The target is a thioesterase domain-containing protein from Oceanicoccus, possibly a single domain of it: MADERQLISPFMVHLGIDIVSMQGGKAEVAVTLLPELLNSGGMAHGGLIATLADGAAGAAVFSVMARDKMAVTTDFNLTCLKSTAAGLLTAKGEVIHQGRRLIRADVEVFSDSDLVAKAGVSFMVIERPVPSES

The starting antibody Fv, with heavy (H:) and light (L:) chains each numbered sequentially, is: VH: EVQLVESGGGLVQPGGSLRLSCAASGFTFSESQIHWVRQAPGKGLEWVAYINPKISLKYYADSVKGRFTISADTSKNTAYLQMNSLRAEDTAVYYCARESKDYEYFSRDLDYWGQGTLVTVSS VL: DIQMTQSPSSLSASVGDRVTITCRASQSTNNDVAWYQQKPGKAPKLLIYSTDKLQSGVPSRFSGSRSGTDFTLTISSLQPEDFATYYCQQTNNGVPLTFGQGTKVEIK

Co-folded model of the target and the binder:
């Protein structure tokens, strides 16, 4: 079983995604577009952008989640607005609704200062699994 | 085994410049995140700057932004802090420190520190 | 930014005493802290990470705990080498890193 408070996955670490900040229902995550993160046309892979956006939403939720709870993604919508081929991508996530069972976060993804994608992410709040042994 | 060694500190006039070095050994530098943390005489710890060398991601404390530049040379396993427009309040021991690697927790705890290098900014 | 308010600023204790140091986070969700020991003229040394986990090589007389936004470092039986200044740090809110103001533990 993964660690009960694991926030970042090996997949995100492998991609080079860094969680810059998370506090008060807001988060910023970043990645540099290395060649292996590009699609066949030489642009940022849509899956990379999706992973970055999901990471931003997850970090924002984590920053306001009760310690004995966890959140699982139940709905993710991404709209890509512009292509980008190089440099730093930054995703800024914000919790816009926090209910007992449902949390909604919005994400904006930037290439430098240019908005390149938006996402909406919904989460179900569940009890954190109790470790069988410590 | 893990070592961080700072160098480049000294006495400098206000408005002057210094470049600090942080030589690293005993770990995979290119996969690590490095921080600079300073401590003014008789005071607590103050975070200064951060670099993720793999992706060249850099952040600065508001007190030094625009004056200090963090960088890294992964071929030399060395991080740098270029300090320009120095002020008396920048007088401190400057530590470089490594962020721990624990994929099971997101955490920016600093598991290894250098011994520090003193920067004195005085007329 | 998360502020870490540490107390007391100093304390005097005897060898063998139980010592507790408290660090309060300004916000009350999913925070974790690290604890550092610093002796005069030396760099800080990591003692506790993730609130309650001992760094390798740290004696078991050190422990960490949490109650709400209050984080506690406990030394169960103070030893001569434990007279030092202790700092807490928030570890899971990203940059900027924030440290408590420090607690100096002095010999009585």
């Amino acid at each position: 079983m993964a660690d009960e408070r694991q926030l970042i996955s090996p997949f995100m670490v492998h991609l080079g995604i860094d969680i810059v900040s998370m506090q008060g229902g807001k988060a910023e995550v970043a990645v540099t577009l290395l060649p292996e993160l590009l699609n066949s046309g030489g642009m940022a892979h849509g899956g990379l952008i999706a992973t970055l956006a999901d990471g931003a939403a997850g970090a924002a939720v984590f920053s306001v989640m009760a310690r004995d709870k966890m959140a699982v993604t139940t709905d993710f919508n991404l709209t890509c607005l512009k292509s980008t081929a190089a440099g730093l991508l930054t995703a800024k996530g914000e919790v816009i609704h926090q209910g007992r069972r449902l949390i909604r976060a919005d994400v904006e993804v930037f290439s430098d200062s240019d908005l390149v994608a938006k996402a909406g992410v919904s989460f179900m709040v569940i009890e954190r699994p109790v470790p069988s042994e410590s | 085994e893990v070592q961080l060694v700072e160098s480049g500190g000294g006495l400098v006039q206000p408005g002057g410049s210094l470049r600090l070095s942080c030589a690293a050994s005993g770990f995979t530098f290119s996969e690590s995140q490095i921080h600079w943390v300073r401590q003014a005489p008789g005071k607590g710890l103050e975070w200064v700057a951060y670099i993720n060398p793999k992706i060249s991601l850099k952040y600065y404390a508001d007190s030094v932004k625009g004056r200090f530049t963090i960088s890294a040379d992964t071929s030399k396993n060395t991080a740098y802090l270029q300090m320009n427009s120095l002020r008396a309040e920048d007088t401190a021991v400057y530590y470089c420190a490594r962020e721990s690697k624990d994929y099971e927790y997101f955490s920016r705890d600093l598991d290894y520190w250098g011994q520090g290098t003193l920067v004195t900014v005085s007329s | 930014d998360i502020q870490m308010t540490q107390s007391p600023s100093s304390l005097s204790a005897s060898v063998g005493d139980r010592v507790t140091i408290t660090c309060r986070a300004s916000q009350s969700t999913n925070n974790d802290v690290a604890w550092y020991q610093q002796k005069p003229g030396k760099a800080p040394k990591l003692l506790i990470y993730s609130t309650d986990k001992l760094q390798s090589g740290v004696p078991s007389r050190f422990s960490g705990s949490r109650s709400g936004t209050d984080f506690t470092l406990t030394i169960s039986s103070l030893q001569p080498e434990d007279f030092a200044t202790y700092y807490c740090q928030q570890t899971n809110n990203g940059v900027p890193l924030t440290f408590g103001q420090g607690t100096k533990v002095e010999i009585k």

All structures and binding outcomes here are in silico predictions from a model, not measurements.

The first mutant is L:N92D/L:P96R, in CDR-L3. L:N92 grazes the target's M22 and F62, while L:P96 makes no lasting contact. The pair is predicted to be neutral, and the starting design remains the baseline. L:D92 packs against M22, L:R96 finds no steady partner, and the antibody shifts. H:N52 and H:K54 gain hydrogen bonds to the target, while H:L57 and H:Y105 lose packing, so gains and losses may cancel.

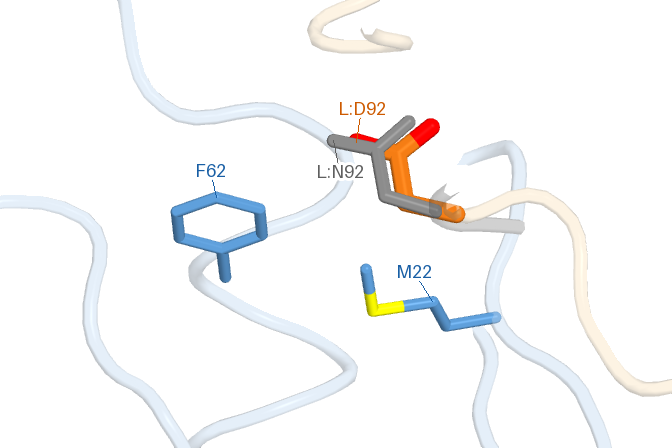
L:N92D near the target's M22 and F62, with the old side chain in gray, the new one in orange and target residues in blue. Only one of the repeated predictions is pictured each time, with dashes for its possible hydrogen bonds; a bond that most other predictions lack is treated as absent in the text.

H:Y103S/L:D32H changes a CDR-H3 tyrosine that brushes the target's V13 and a CDR-L1 aspartate that forms salt bridges with the target's R5 and R67. It scores far below the baseline, and the model cannot place the antibody with confidence. Histidine lacks the negative charge that suits two arginines, a plausible cause, although the lost tyrosine may also contribute.

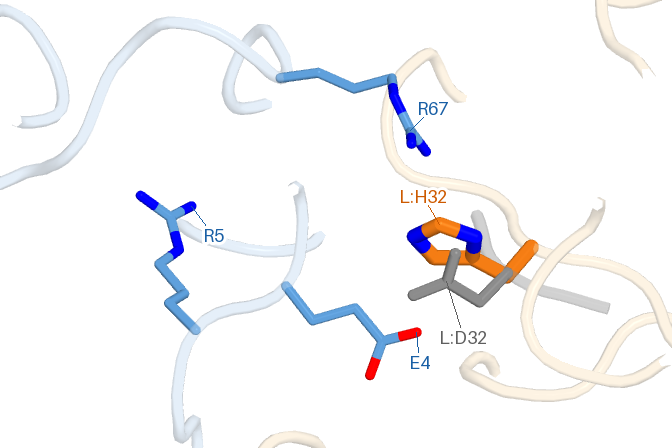
L:D32H with the target's E4, R5 and R67.

H:E104S/H:F106W lies within CDR-H3. H:E104 only skims the target's Q6, whereas H:F106 rests against its L7, I19 and M22. This mutant is predicted to be beneficial and becomes the baseline. H:W106 keeps those hydrophobic partners and adds I8, H:S104 lies lightly against R5, Q6 and L7, and L:N93 gains packing and a hydrogen bond with the target's Q23. The larger indole probably covers the nonpolar patch more fully, but its effect cannot be separated from removal of the glutamate.

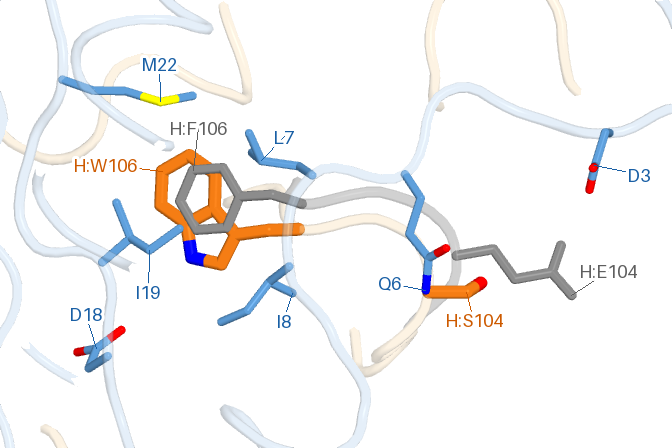
H:F106W and H:E104S with target residues including Q6, L7, I8, I19 and M22.

In H:Y50L/H:Y59F, both mutations fall in CDR-H2. H:Y50 hydrogen-bonds to the target's D18, and H:Y59 lies against its V20 and bonds to its E28. The combination is predicted to be strongly deleterious. H:L50 has no stable contact, and H:F59 retains only the V20 packing. Contacts from H:Y103 to the target's V13 and from L:K53 to its E4 also disappear. Neither new side chain can donate a hydrogen bond to a carboxylate, and either loss could matter.

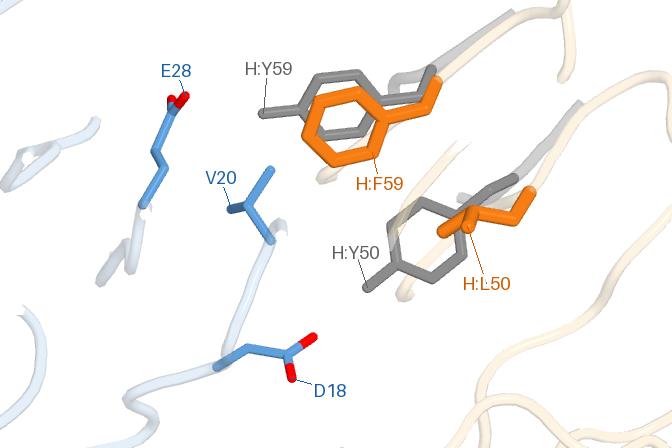
H:Y59F and H:Y50L with the target's D18, V20 and E28.

H:Y105D/L:T29S replaces a CDR-H3 tyrosine in marginal contact with the target's R5 and a CDR-L1 threonine that bonds to the backbone of its S63 and packs against its V64. The mutant scores below the baseline. H:D105 forms no salt bridge with R5, and L:S29 merely brushes S63. Threonine's methyl group may both supply packing and orient the hydroxyl, though the two mutations share the result.

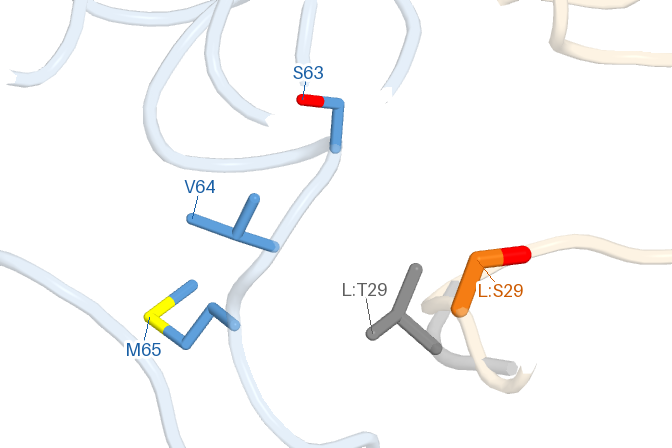
L:T29S with the target's S63, V64 and M65.

H:Y50V/L:D32R alters the tyrosine bonded to the target's D18 together with the aspartate paired with its R5 and R67. The predicted effect is severely deleterious, and no reliable binding pose emerges. Valine cannot replace the hydrogen bond, and arginine would bring positive charge to an already positive site. Either change might be enough.

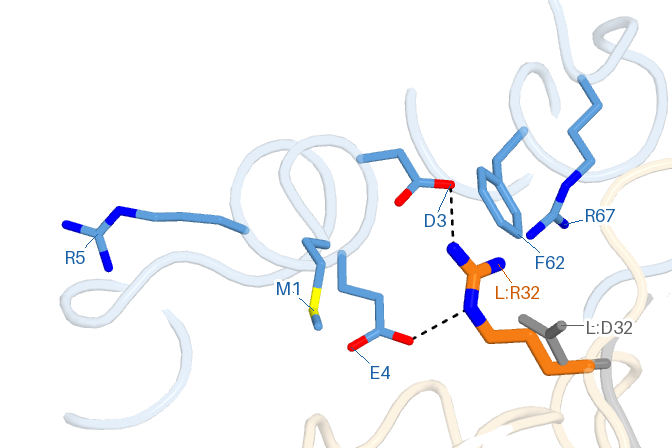
L:D32R among target residues including E4, R5, F62 and R67.

H:Y50E changes only the tyrosine that bonds to the target's D18. It scores far below the baseline, with the antibody's placement again uncertain. Glutamate would set one carboxylate against another, but repulsion cannot account for the leucine and valine mutants. All three lack the ring and its hydroxyl, which suggests that a donor held at the right distance from D18 is what matters.

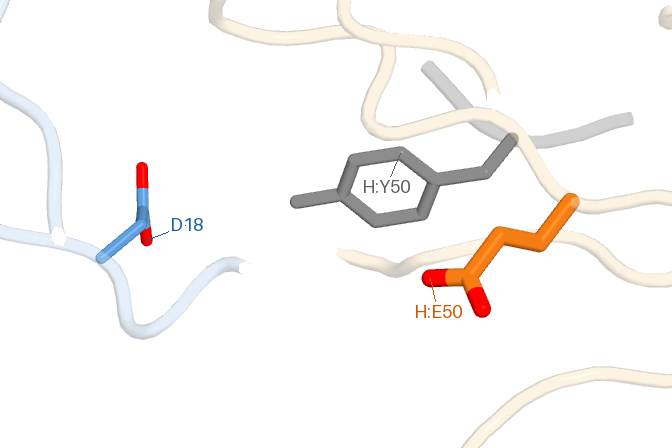
H:Y50E beside the target's D18.

H:Y59V, also a single mutation, replaces the tyrosine that touches the target's V20 and bonds to its E28. It is predicted to be beneficial and is carried forward. Valine keeps the V20 packing and gives up the E28 bond, while the L:K53 salt bridge to the target's E4 and the L:N93 hydrogen bond to its Q23 lapse. These contacts do not explain the gain, though a compact side chain may sit more easily against V20. The E28 bond appears dispensable, which points to H:Y50L as the likelier liability in H:Y50L/H:Y59F.

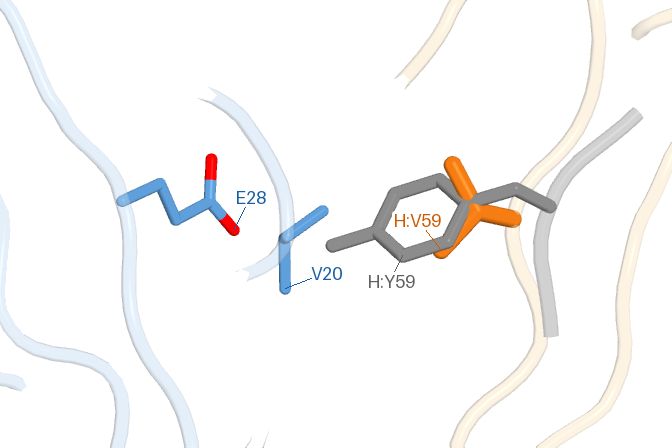
H:Y59V with the target's V20 and E28.

Next comes H:I55Y/L:N31A. H:I55, in CDR-H2, packs against the target's T32 and bonds to it through its own backbone, while the backbone of L:N31, in CDR-L1, bonds to the target's R67. The pair is predicted to be deleterious. Both backbone bonds survive, but H:Y55 trades T32 packing for G16 and L34, and H:N52 loses its hydrogen bond to D18. The bulkier ring may displace the loop from that aspartate, although a cost from the alanine is not excluded.

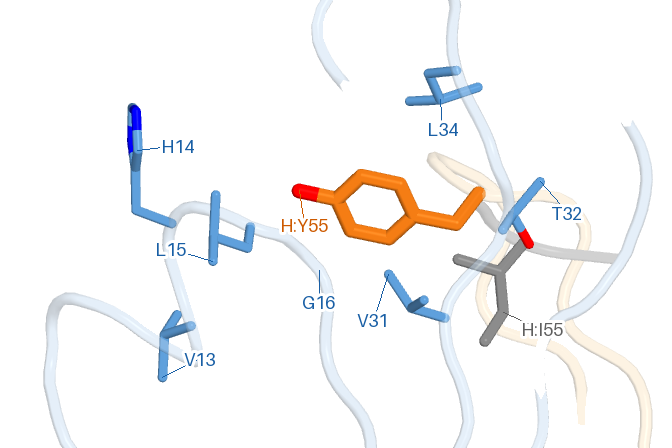
H:I55Y with target residues including G16, T32 and L34.

L:N92L/L:G94R changes two CDR-L3 residues in only glancing contact with the target, L:N92 with R5, M22 and F62, and L:G94 with V20 and S21. It scores about level with the baseline and is not kept. L:L92 packs against M22 and F62, while L:R94 lies against I19 and M22 and bonds to the I19 backbone. Neighboring binder residues gain contacts too, but L:V95 loses its backbone-to-backbone hydrogen bond with the target's V20. Disturbing that pairing may offset the added contacts.

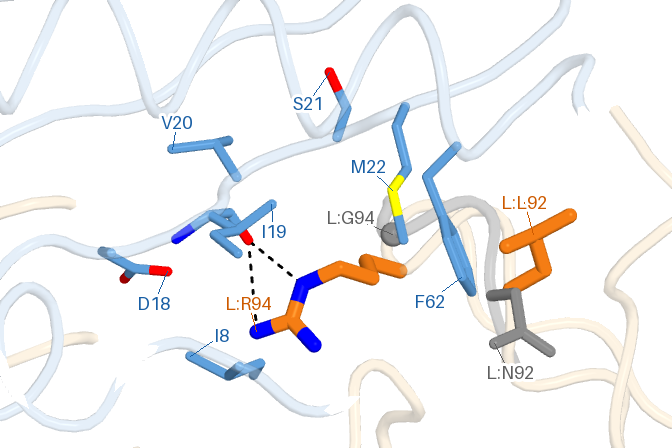
L:G94R and L:N92L with target residues including I19, V20, M22 and F62.

L:N93I concerns a CDR-L3 asparagine that bonds to the backbone of the target's M22 through both its main chain and its side chain, and packs against Q23. The mutant scores above the baseline and replaces it. Isoleucine preserves the main-chain bond and the Q23 packing, but the side-chain bond is lost, as is a bond from the L:D1 backbone to Q23. The contacts alone do not account for the gain. A β-branched residue may favor the extended shape needed to pair with this target strand.

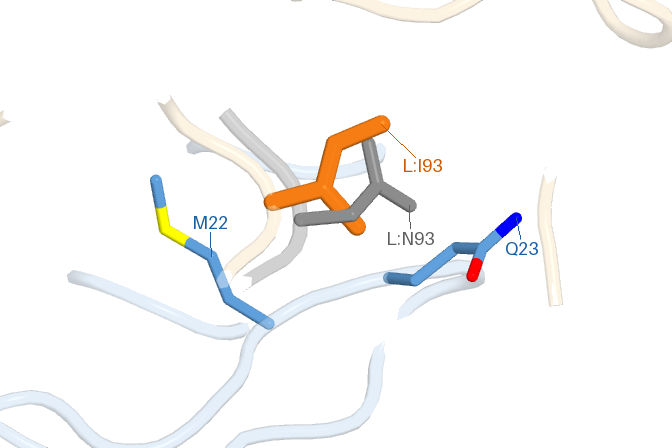
L:N93I beside the target's M22 and Q23.

L:D32E/L:K53F lengthens the acid paired with the target's R5 and R67 and replaces a CDR-L2 lysine that now has no persistent contact. The mutant is predicted to be strongly deleterious. L:E32 keeps both salt bridges, and L:F53 just reaches the target's D3 and R5. Around R5, however, the network changes: L:N30 loses its hydrogen bonds, H:Y105 moves its packing to the target's I19, and L:D52 gains a salt bridge. Charge alone may be insufficient here, with aspartate's shorter reach also mattering, but the phenylalanine could equally be responsible.

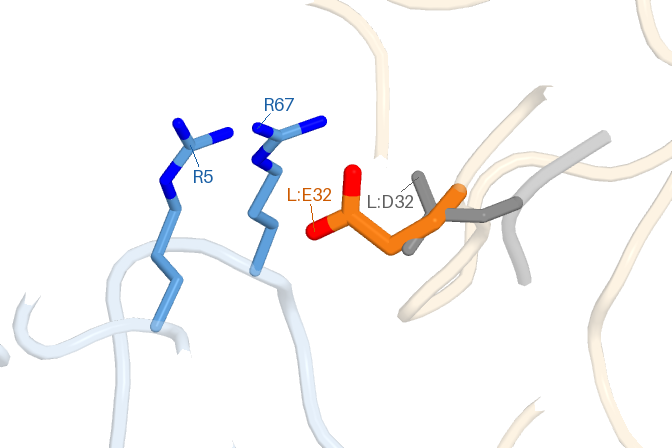
L:D32E with the target's R5 and R67.

H:W106M/L:N92M exchanges the tryptophan lying against the target's I8, I19 and M22 and the asparagine at the fringe of its R5, M22 and F62. It scores far below the baseline and yields no dependable pose. Since aspartate and leucine at L:92 both occur in neutral mutants, loss of the tryptophan is the likelier cause. A slender, flexible methionine probably cannot stand in for a broad, rigid ring.

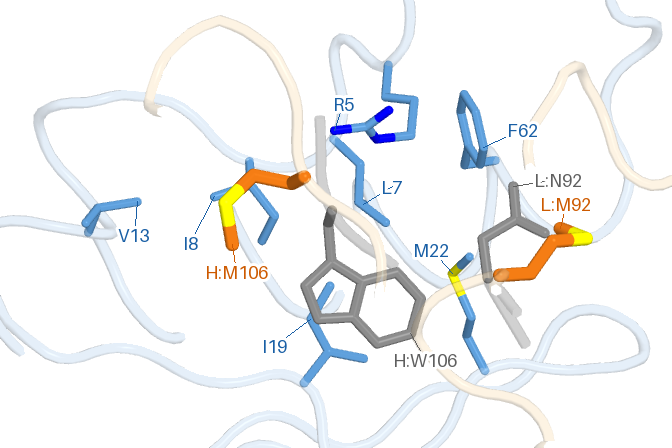
H:W106M and L:N92M with target residues including I8, I19, M22 and F62.

H:L57I replaces a CDR-H2 leucine packed against the target's D18 with its isomer. The predicted effect is strongly deleterious, and the baseline stands. Isoleucine makes only faint contact with the target's D18, A30 and L88, and H:Y105 loses its packing against R5. Size and hydrophobicity scarcely change, so shape is the probable explanation: branching nearer the backbone may keep the side chain from settling against D18.

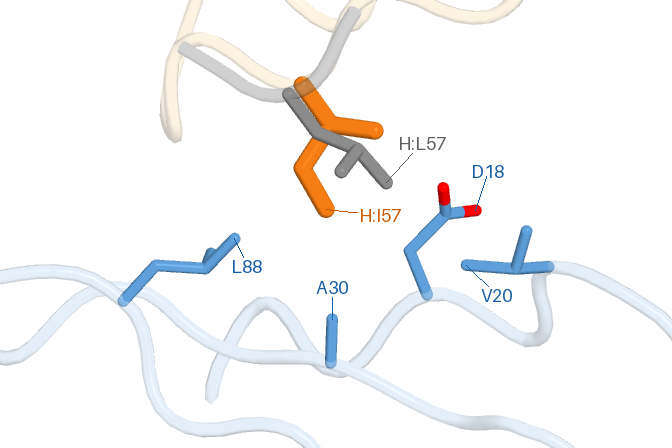
H:L57I with the target's D18, V20, A30 and L88.

The best design combines H:Y59V/H:E104S/H:F106W/L:N93I, scores far above the starting antibody and has a confidently predicted interface: VH: EVQLVESGGGLVQPGGSLRLSCAASGFTFSESQIHWVRQAPGKGLEWVAYINPKISLKVYADSVKGRFTISADTSKNTAYLQMNSLRAEDTAVYYCARESKDYSYWSRDLDYWGQGTLVTVSS VL: DIQMTQSPSSLSASVGDRVTITCRASQSTNNDVAWYQQKPGKAPKLLIYSTDKLQSGVPSRFSGSRSGTDFTLTISSLQPEDFATYYCQQTNIGVPLTFGQGTKVEIK

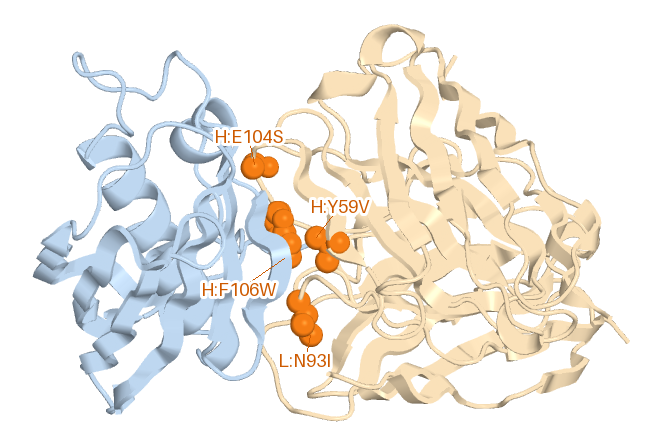
The final complex, with the target in pale blue, the binder in pale orange and side chains that differ from the start as orange spheres.

The predictions favor a binder fitted closely to the target strand from D18 to Q23. D18 takes hydrogen bonds from H:Y50 and H:N52, a salt bridge from H:R108 and packing from H:L57. Tyrosine at H:50 and leucine at H:57 have the clearest support, since a single mutation at either is strongly deleterious in the model. Farther along, the backbones of L:V95 and L:I93 pair with the target's V20 and M22, and branched hydrophobic side chains are preferred at H:59 and L:93 even at the price of side-chain hydrogen bonds.

On the evidence of double mutants, the predictions also favor a large aromatic at H:106 over the target's I8, I19 and M22, and aspartate at L:32 against its R5 and R67, with L:N30 bonding to R5 nearby. They lean toward keeping isoleucine at H:55 and threonine at L:29, while L:92, L:94 and L:96 appear more permissive. The changes they disfavor are removing the tyrosine donor or altering the leucine's shape beside D18, losing the ring at H:106, and neutralizing or reversing the charge at L:32. Even seemingly conservative replacements deserve caution, and extra contacts do not by themselves raise predicted binding.